# Fitting a nanobody to a bacterial dehydratase

This site on a putative bacterial pterin-4-alpha-carbinolamine dehydratase poses a mixed chemical problem. Its helices and loops set greasy side chains beside charged and polar groups, so a binder must cover the former without depriving the latter of hydrogen bonds. All structures and outcomes here are computed, not measured.

Target: MKRLSEYPCAATPKGAPKLTDEQQRELVQQIVDWQIELNSGTAQLSRVYQVDNFVQAMAFANQITLIAEDGNHHPALLVEWGRIRVSWWSHSIGGLHLNDFVMAAKTDEIYNAL

Starting nanobody: QVQLVESGGGLVQAGDSLRLACAASGISFSLYTMGWFRQAPGKEREYIARIEAIPGEEYYADSVKGRYTISRDNAKNTAYLQMNSLKPEDTANYYCAAADIFSPSSSAEDYDYWGQGTQVTVSS

Here is the predicted structure of the unmutated complex.
């Protein structure tokens, strides 16, 4: 299995099956700094990144925008001074799809290259 | 370090049943589609069945449809091929293979890992 970041991402089709709990647990081990959290009953991948200040948080968020537009799959971003929370989930199925794990890994690669 | 080990092959008579097993190690089994292929002497390898990592998705070649059933037990990291109503034409070396959950898993080239095979011989 390749690194998660090497797989393509596209919009998650309506009716696509959700990943099982076992599959989510196994995939999240490849993105060790991410957590699976329930938000109003919806499973989401979440990570908080530390950066130097608000300008750097916004710069990182803008780089995430590029992969989100390329993959036609978009996160929630909470930008604060010195940190940014990134959340991936597939709205069309109300949960986690393979695309969400791919995008979490691509987000990590953007951060690690700063 | 990835290993797929087939078992359950042997010599049987036409009309008999056999159950093949494929024990996997060194992979996150729930993230893999499992496939069965067979190759008779002098023939091309035939893709005969798959059970996808995502539940509810299965494939069978027309040559075995209705006679073979693929299944998996993720707790045991094992895939199974139940072969019923065996015919002499089913005589072949049977291979299990694994493709990751992202793979289209539609041809032999899509499978990353292969077992060494188990021989099934069906006599009349």
């Amino acid at each position: 299995m390749k690194r998660l970041s090497e797989y393509p991402c596209a919009a998650t089709p309506k009716g696509a099956p959700k990943l099982t709990d076992e599959q989510q647990r196994e995939l999240v081990q490849q993105i060790v700094d991410w957590q699976i959290e329930l938000n109003s009953g919806t499973a989401q991948l979440s990570r908080v990144y530390q950066v130097d200040n608000f300008v750097q948080a916004m710069a990182f968020a803008n780089q995430i925008t590029l992969i989100a537009e390329d993959g036609n799959h978009h996160p929630a971003l909470l930008v604060e001074w010195g940190r940014i929370r990134v959340s991936w989930w597939s709205h069309s199925i109300g949960g986690l799809h393979l695309n969400d794990f791919v995008m979490a890994a691509k987000t990590d690669e953007i951060y690690n290259a700063l | 370090q990835v290993q797929l080990v087939e078992s359950g092959g042997g010599l049987v008579q036409a009309g008999d049943s056999l159950r093949l097993a494929c024990a996997a190690s060194g992979i996150s089994f729930s993230l893999y589609t499992m496939g069965w292929f067979r190759q008779a002497p002098g023939k091309e390898r035939e893709y005969i069945a798959r059970i996808e990592a995502i539940p509810g998705e299965e494939y069978y070649a027309d040559s075995v449809k209705g006679r073979y059933t693929i299944s998996r037990d993720n707790a045991k990291n094992t895939a199974y091929l139940q072969m019923n109503s065996l015919k002499p034409e089913d005589t072949a070396n049977y291979y299990c293979a694994a493709a990751d959950i992202f793979s289209p898993s539609s041809s032999a080239e899509d499978y990353d890992y292969w077992g060494q095979g188990t021989q099934v011989t069906v006599s009349s």

Residues are numbered sequentially along each chain, not by an antibody scheme. Every swap is made in the nanobody, and each variant is built from and compared with the running best, initially the starting design.

## S to Q at position 30, L to N at position 31

Q: In the binding loop CDR1, S30 touches target E22 and hydrogen-bonds to Q23 and E26, while L31 nestles among target M1, Q23, E26 and L27. Would these swaps be worth keeping?

A: No, predicted binding declines sharply, and no reliable pose emerges. Losing leucine's nonpolar surface is a plausible cause, though neither swap is tested alone.

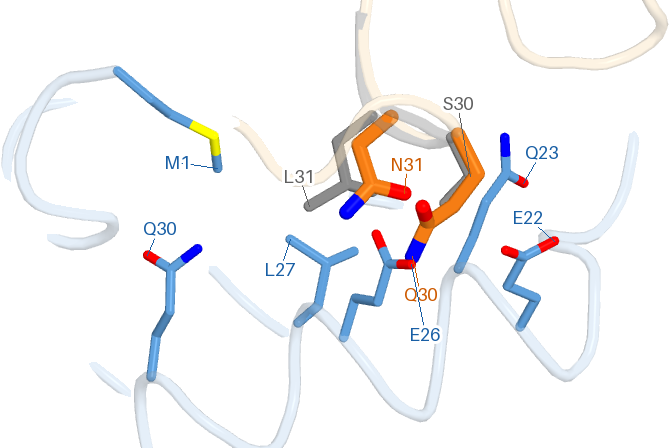
S to Q at 30 and L to N at 31 are overlaid on the earlier pose, with old side chains gray, new ones orange and target residues, including M1, Q23 and E26, blue. Each close-up shows one of several predicted models, with close polar atoms joined by dashes; the text counts only contacts that most of the models share.

## Y to G at position 32, A to T at position 53

Q: Y32 in CDR1 hydrogen-bonds to the backbone of target M1, and the backbone of A53 in CDR2 bonds to target Q23. Are these swaps likely to make the binder stickier?

A: No, it is predicted to be far less sticky. Its placement becomes uncertain. Glycine removes the aromatic side chain and threonine adds a branch, and either could be responsible.

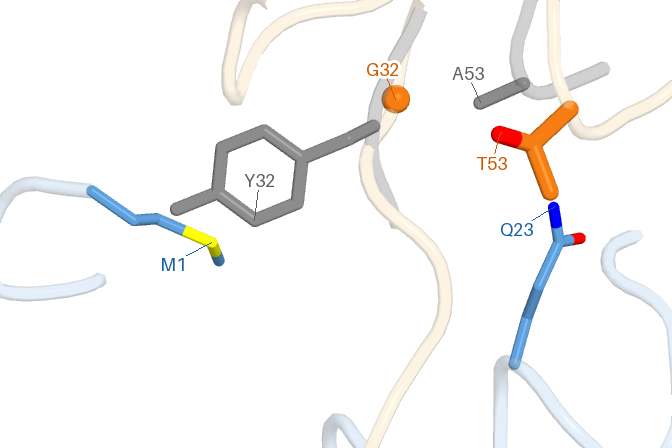
Y to G at 32 and A to T at 53 are overlaid on the earlier pose beside target M1 and Q23.

## S to K at position 30

Q: S30 lies against target E22 and bonds to Q23 and E26. Does lysine reduce affinity?

A: Yes, it reduces predicted affinity. K30 keeps the backbone bond to Q23 and forms a salt bridge with E26, so the contacts do not explain the loss. An exposed charge pair may not repay the cost of restraining a long side chain.

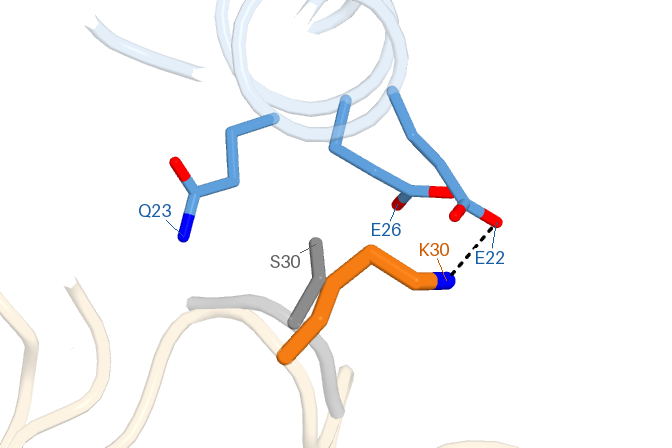
S to K at 30 is shown with target E22, Q23 and E26.

## I to F at position 54, D to E at position 112

Q: I54 in CDR2 touches target P17, while D112 in CDR3 has no lasting partner. Do these swaps improve recognition?

A: Yes, modelled recognition improves, and this becomes the running best. F54 covers target P17 and L19, binder P55 now meets P17, and E112 hydrogen-bonds to the backbone of target M1. Greater reach at either position may account for the gain.

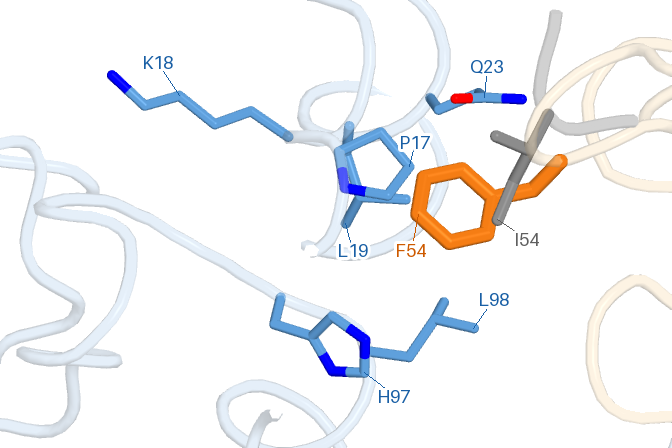
I to F at 54 is shown with target P17, L19 and their neighbours.

## S to R at position 30, E to S at position 112

Q: Here S30 contacts target E22 and Q23, and E112 bonds to target M1. Would these swaps be worth adopting?

A: No, predicted binding falls steeply. R30 forms a salt bridge with target E26, while S112 loses hold of M1. The lost bond may matter, and arginine may share lysine's drawback.

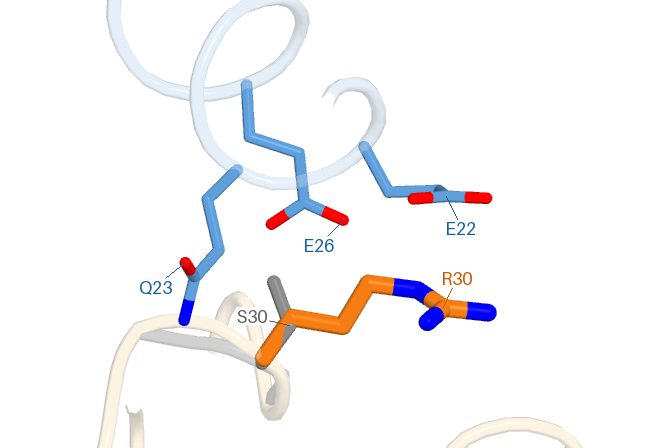
S to R at 30 is shown with target E22, Q23 and E26.

## A to L at position 53, D to V at position 100

Q: A53 bonds to target Q23, while D100 in CDR3 touches target M1 and hydrogen-bonds to Y7. Is this variant likely to be stickier?

A: No, it is expected to be much less sticky, and it cannot be placed reliably. Valine's side chain cannot hydrogen-bond, and leucine may crowd its surroundings.

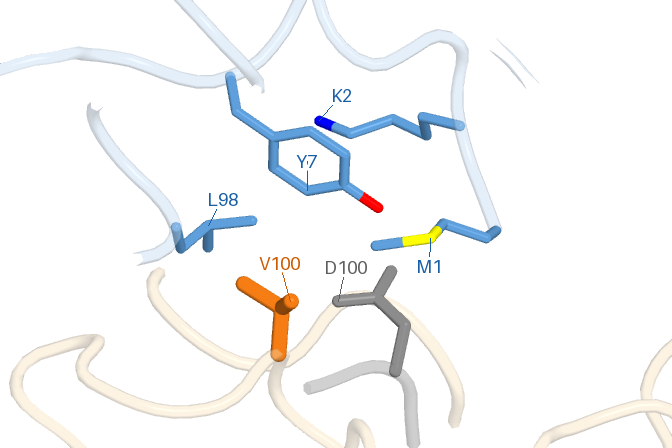
D to V at 100 is shown with target M1, K2, Y7 and L98.

## P to L at position 55, Y to W at position 113

Q: P55 in CDR2 rests on target P17, and Y113 in CDR3 only grazes target M1. Do these swaps reduce affinity?

A: Yes, computed affinity drops greatly. With no trustworthy pose, the cause is unclear, although proline may help hold CDR2 in shape.

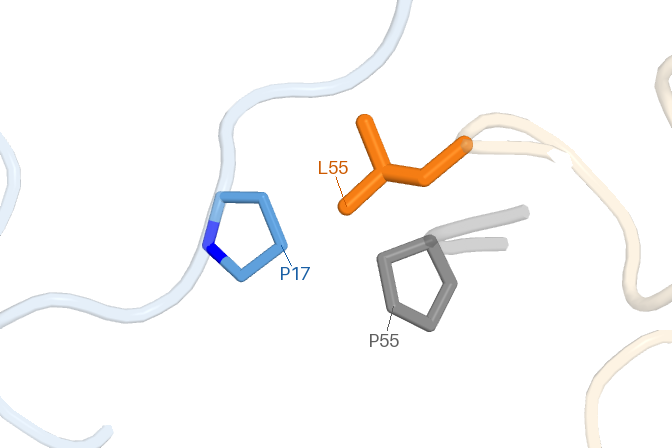
P to L at 55 is overlaid on the earlier pose beside target P17.

## F to N at position 54

Q: F54 lies across target P17 and L19. Does asparagine improve recognition?

A: Yes, predicted recognition improves, and N54 joins the running best. It gives up L19 but keeps P17, and hydrogen-bonds to target Q23 and the K18 backbone. These polar partners apparently outweigh the lost nonpolar contact.

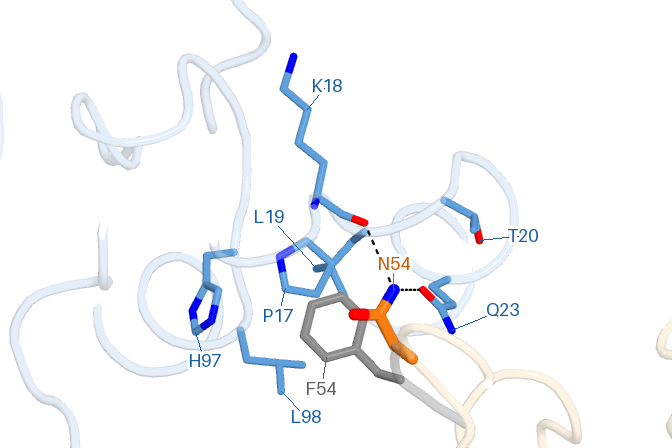
F to N at 54 is shown with target P17, K18, L19 and Q23.

## I to L at position 101

Q: I101 in CDR3 sits against target L98. Would leucine be worth keeping?

A: No, predicted binding declines. L101 still meets L98, so the contacts offer no explanation. Isoleucine's branch near the backbone may suit the loop better.

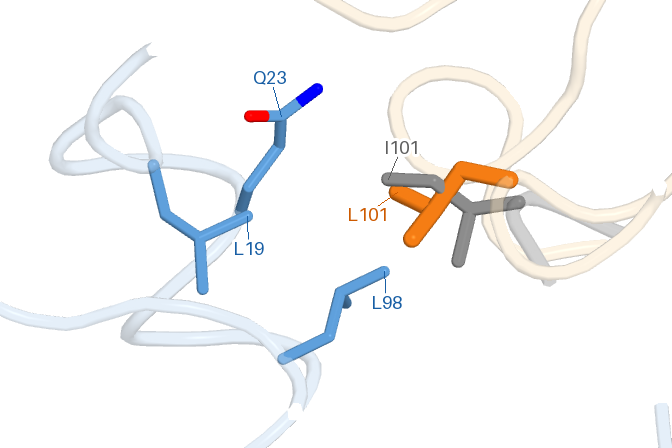
I to L at 101 is shown with target L19, Q23 and L98.

## N to D at position 54

Q: N54 touches target P17 and bonds to K18 and Q23. Is aspartate likely to make the binder stickier?

A: No, it is modelled as far less sticky. D54 touches only target T20, and binder A53 also loses its bond to Q23. Unlike an amide, a carboxylate cannot donate hydrogen bonds and is very costly to bury, which probably explains the loss.

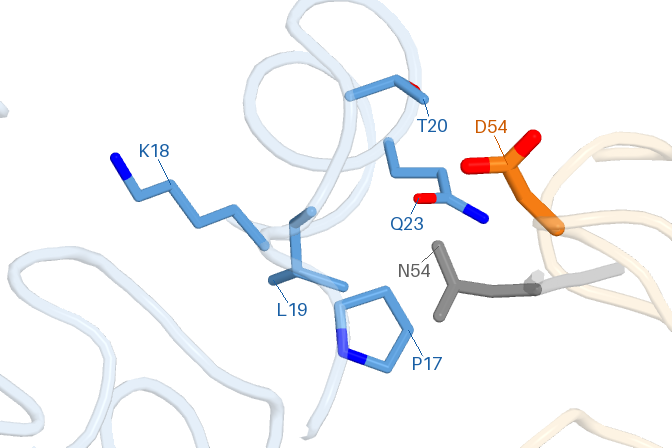
N to D at 54 is shown with target P17, K18, T20 and Q23.

## N to Y at position 54, S to T at position 103

Q: N54 engages target P17, K18 and Q23, while S103 in CDR3 makes no consistent contact. Do these swaps reduce affinity?

A: No, they raise predicted affinity, and both enter the running best. Y54 hydrogen-bonds to the backbone of target P17 and lies against P17, L19, H97 and L98. T103 merely brushes target Y7. Tyrosine's blend of broad contact and hydrogen bonding is a plausible reason, but the swaps are not separated.

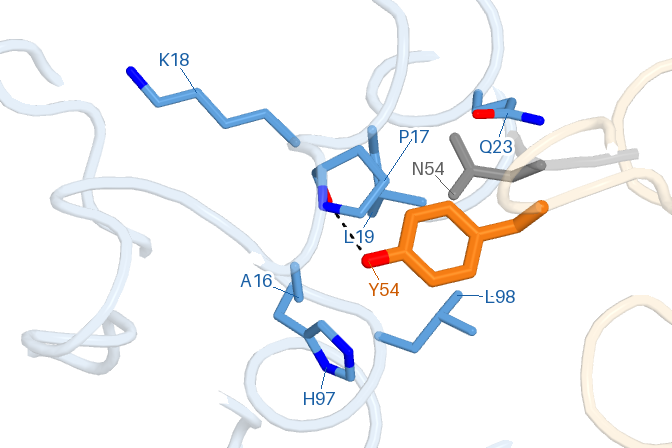
N to Y at 54 is shown with target P17, L19, H97 and L98.

## D to N at position 100

Q: D100 rests against target M1 and Y7 and hydrogen-bonds to the latter. Does asparagine improve recognition?

A: No, computed recognition worsens. N100 keeps the bond but fits less closely against Y7. Binder Y32 gains contact with target M1, while Y54 loses target L98. The negative charge may be useful here.

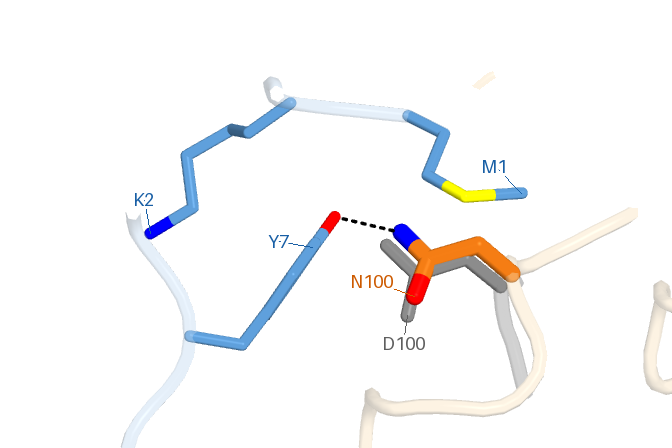
D to N at 100 is shown with target M1, K2 and Y7.

## P to A at position 55, I to W at position 101

Q: P55 touches target P17, and I101 touches target L98. Would these swaps be worth adopting?

A: No, predicted binding declines severely, leaving no dependable pose. Tryptophan may be too bulky where even leucine is disfavored, and losing proline may contribute.

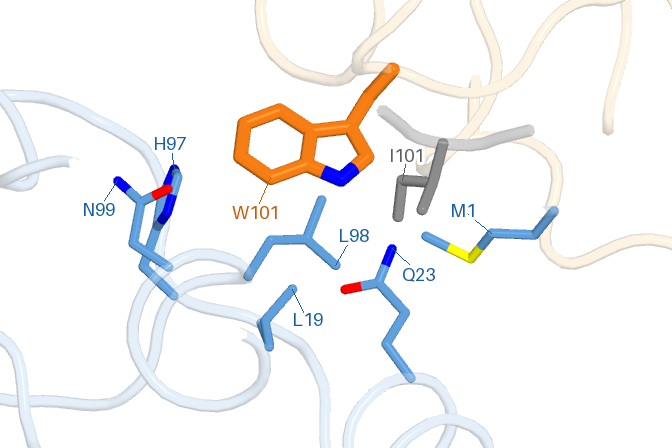
I to W at 101 is shown with target L19, Q23, H97 and L98.

## Y to W at position 54, D to S at position 100

Q: Y54 spans target P17, L19, H97 and L98, and D100 engages target M1 and Y7. Is this variant likely to be stickier?

A: No, it is predicted to be much less sticky. W54 preserves tyrosine's contacts, but S100 loses Y7 and binder F102 loses M1. This points toward position 100 without clearing tryptophan.

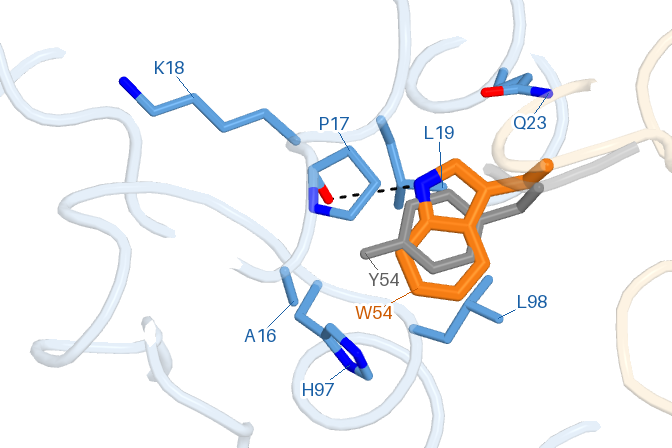
Y to W at 54 is shown with target P17, L19, H97 and L98.

## Y to N at position 54, P to A at position 55

Q: Y54 and P55 both touch target P17, and Y54 also reaches L19, H97 and L98. Do these swaps reduce affinity?

A: Yes, they reduce modelled affinity. Both new residues contact only P17. N54 does not regain its earlier hydrogen bonds, perhaps because proline helps position it.

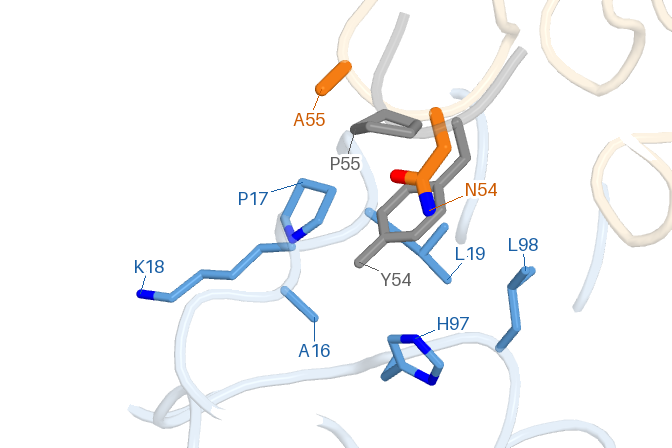
Y to N at 54 and P to A at 55 are shown with target P17, K18 and L19.

## Y to I at position 54, E to I at position 112

Q: Y54 and E112 hydrogen-bond to the target backbone at P17 and M1, respectively. Do isoleucines improve recognition?

A: No, predicted recognition worsens greatly. I54 reaches only target P17 and L19, and I112 just skims M1. Neither side chain can hydrogen-bond, which probably contributes.

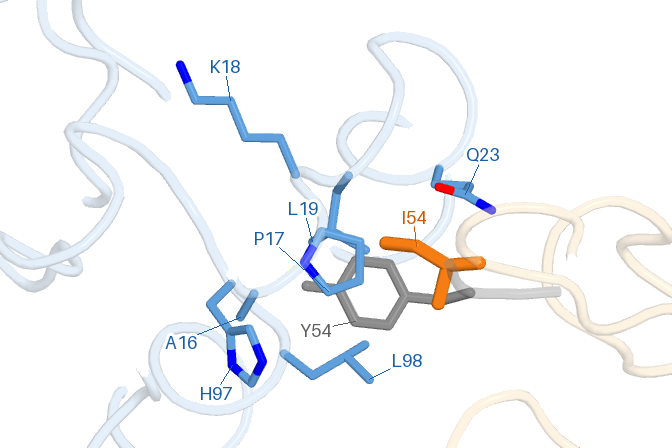
Y to I at 54 is shown with target P17, L19, H97 and L98.

## The resulting design and what this target wants

The overall best carries I to Y at position 54, S to T at position 103 and D to E at position 112. It has a confidently modelled interface and is predicted to bind far better than the start.

Final nanobody: QVQLVESGGGLVQAGDSLRLACAASGISFSLYTMGWFRQAPGKEREYIARIEAYPGEEYYADSVKGRYTISRDNAKNTAYLQMNSLKPEDTANYYCAAADIFTPSSSAEDYEYWGQGTQVTVSS

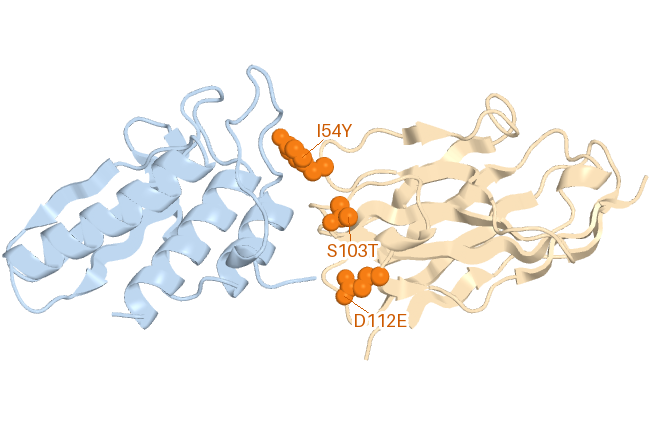
The final complex shows the target in pale blue and the binder in pale orange, with changed side chains as orange spheres.

At binder position 54, the predictions favor an uncharged side chain that both covers target P17 and donates a hydrogen bond to the nearby backbone. The best design uses tyrosine, and asparagine also serves. They favor acidic D100 and E112 near the target's N-terminus, small S30 beside target E26, and I101 against target L98.

Binder L31 and F102 supply broad nonpolar contact, supported by Y32, A53 and P55. Keeping these is prudent, though F102 is never swapped and the others change only in pairs.

The predictions disfavor aspartate at 54, long basic residues at 30, loss of the acid at 100 and reshaping of 101. At this site, neither a new salt bridge nor a conservative swap assures better predicted binding.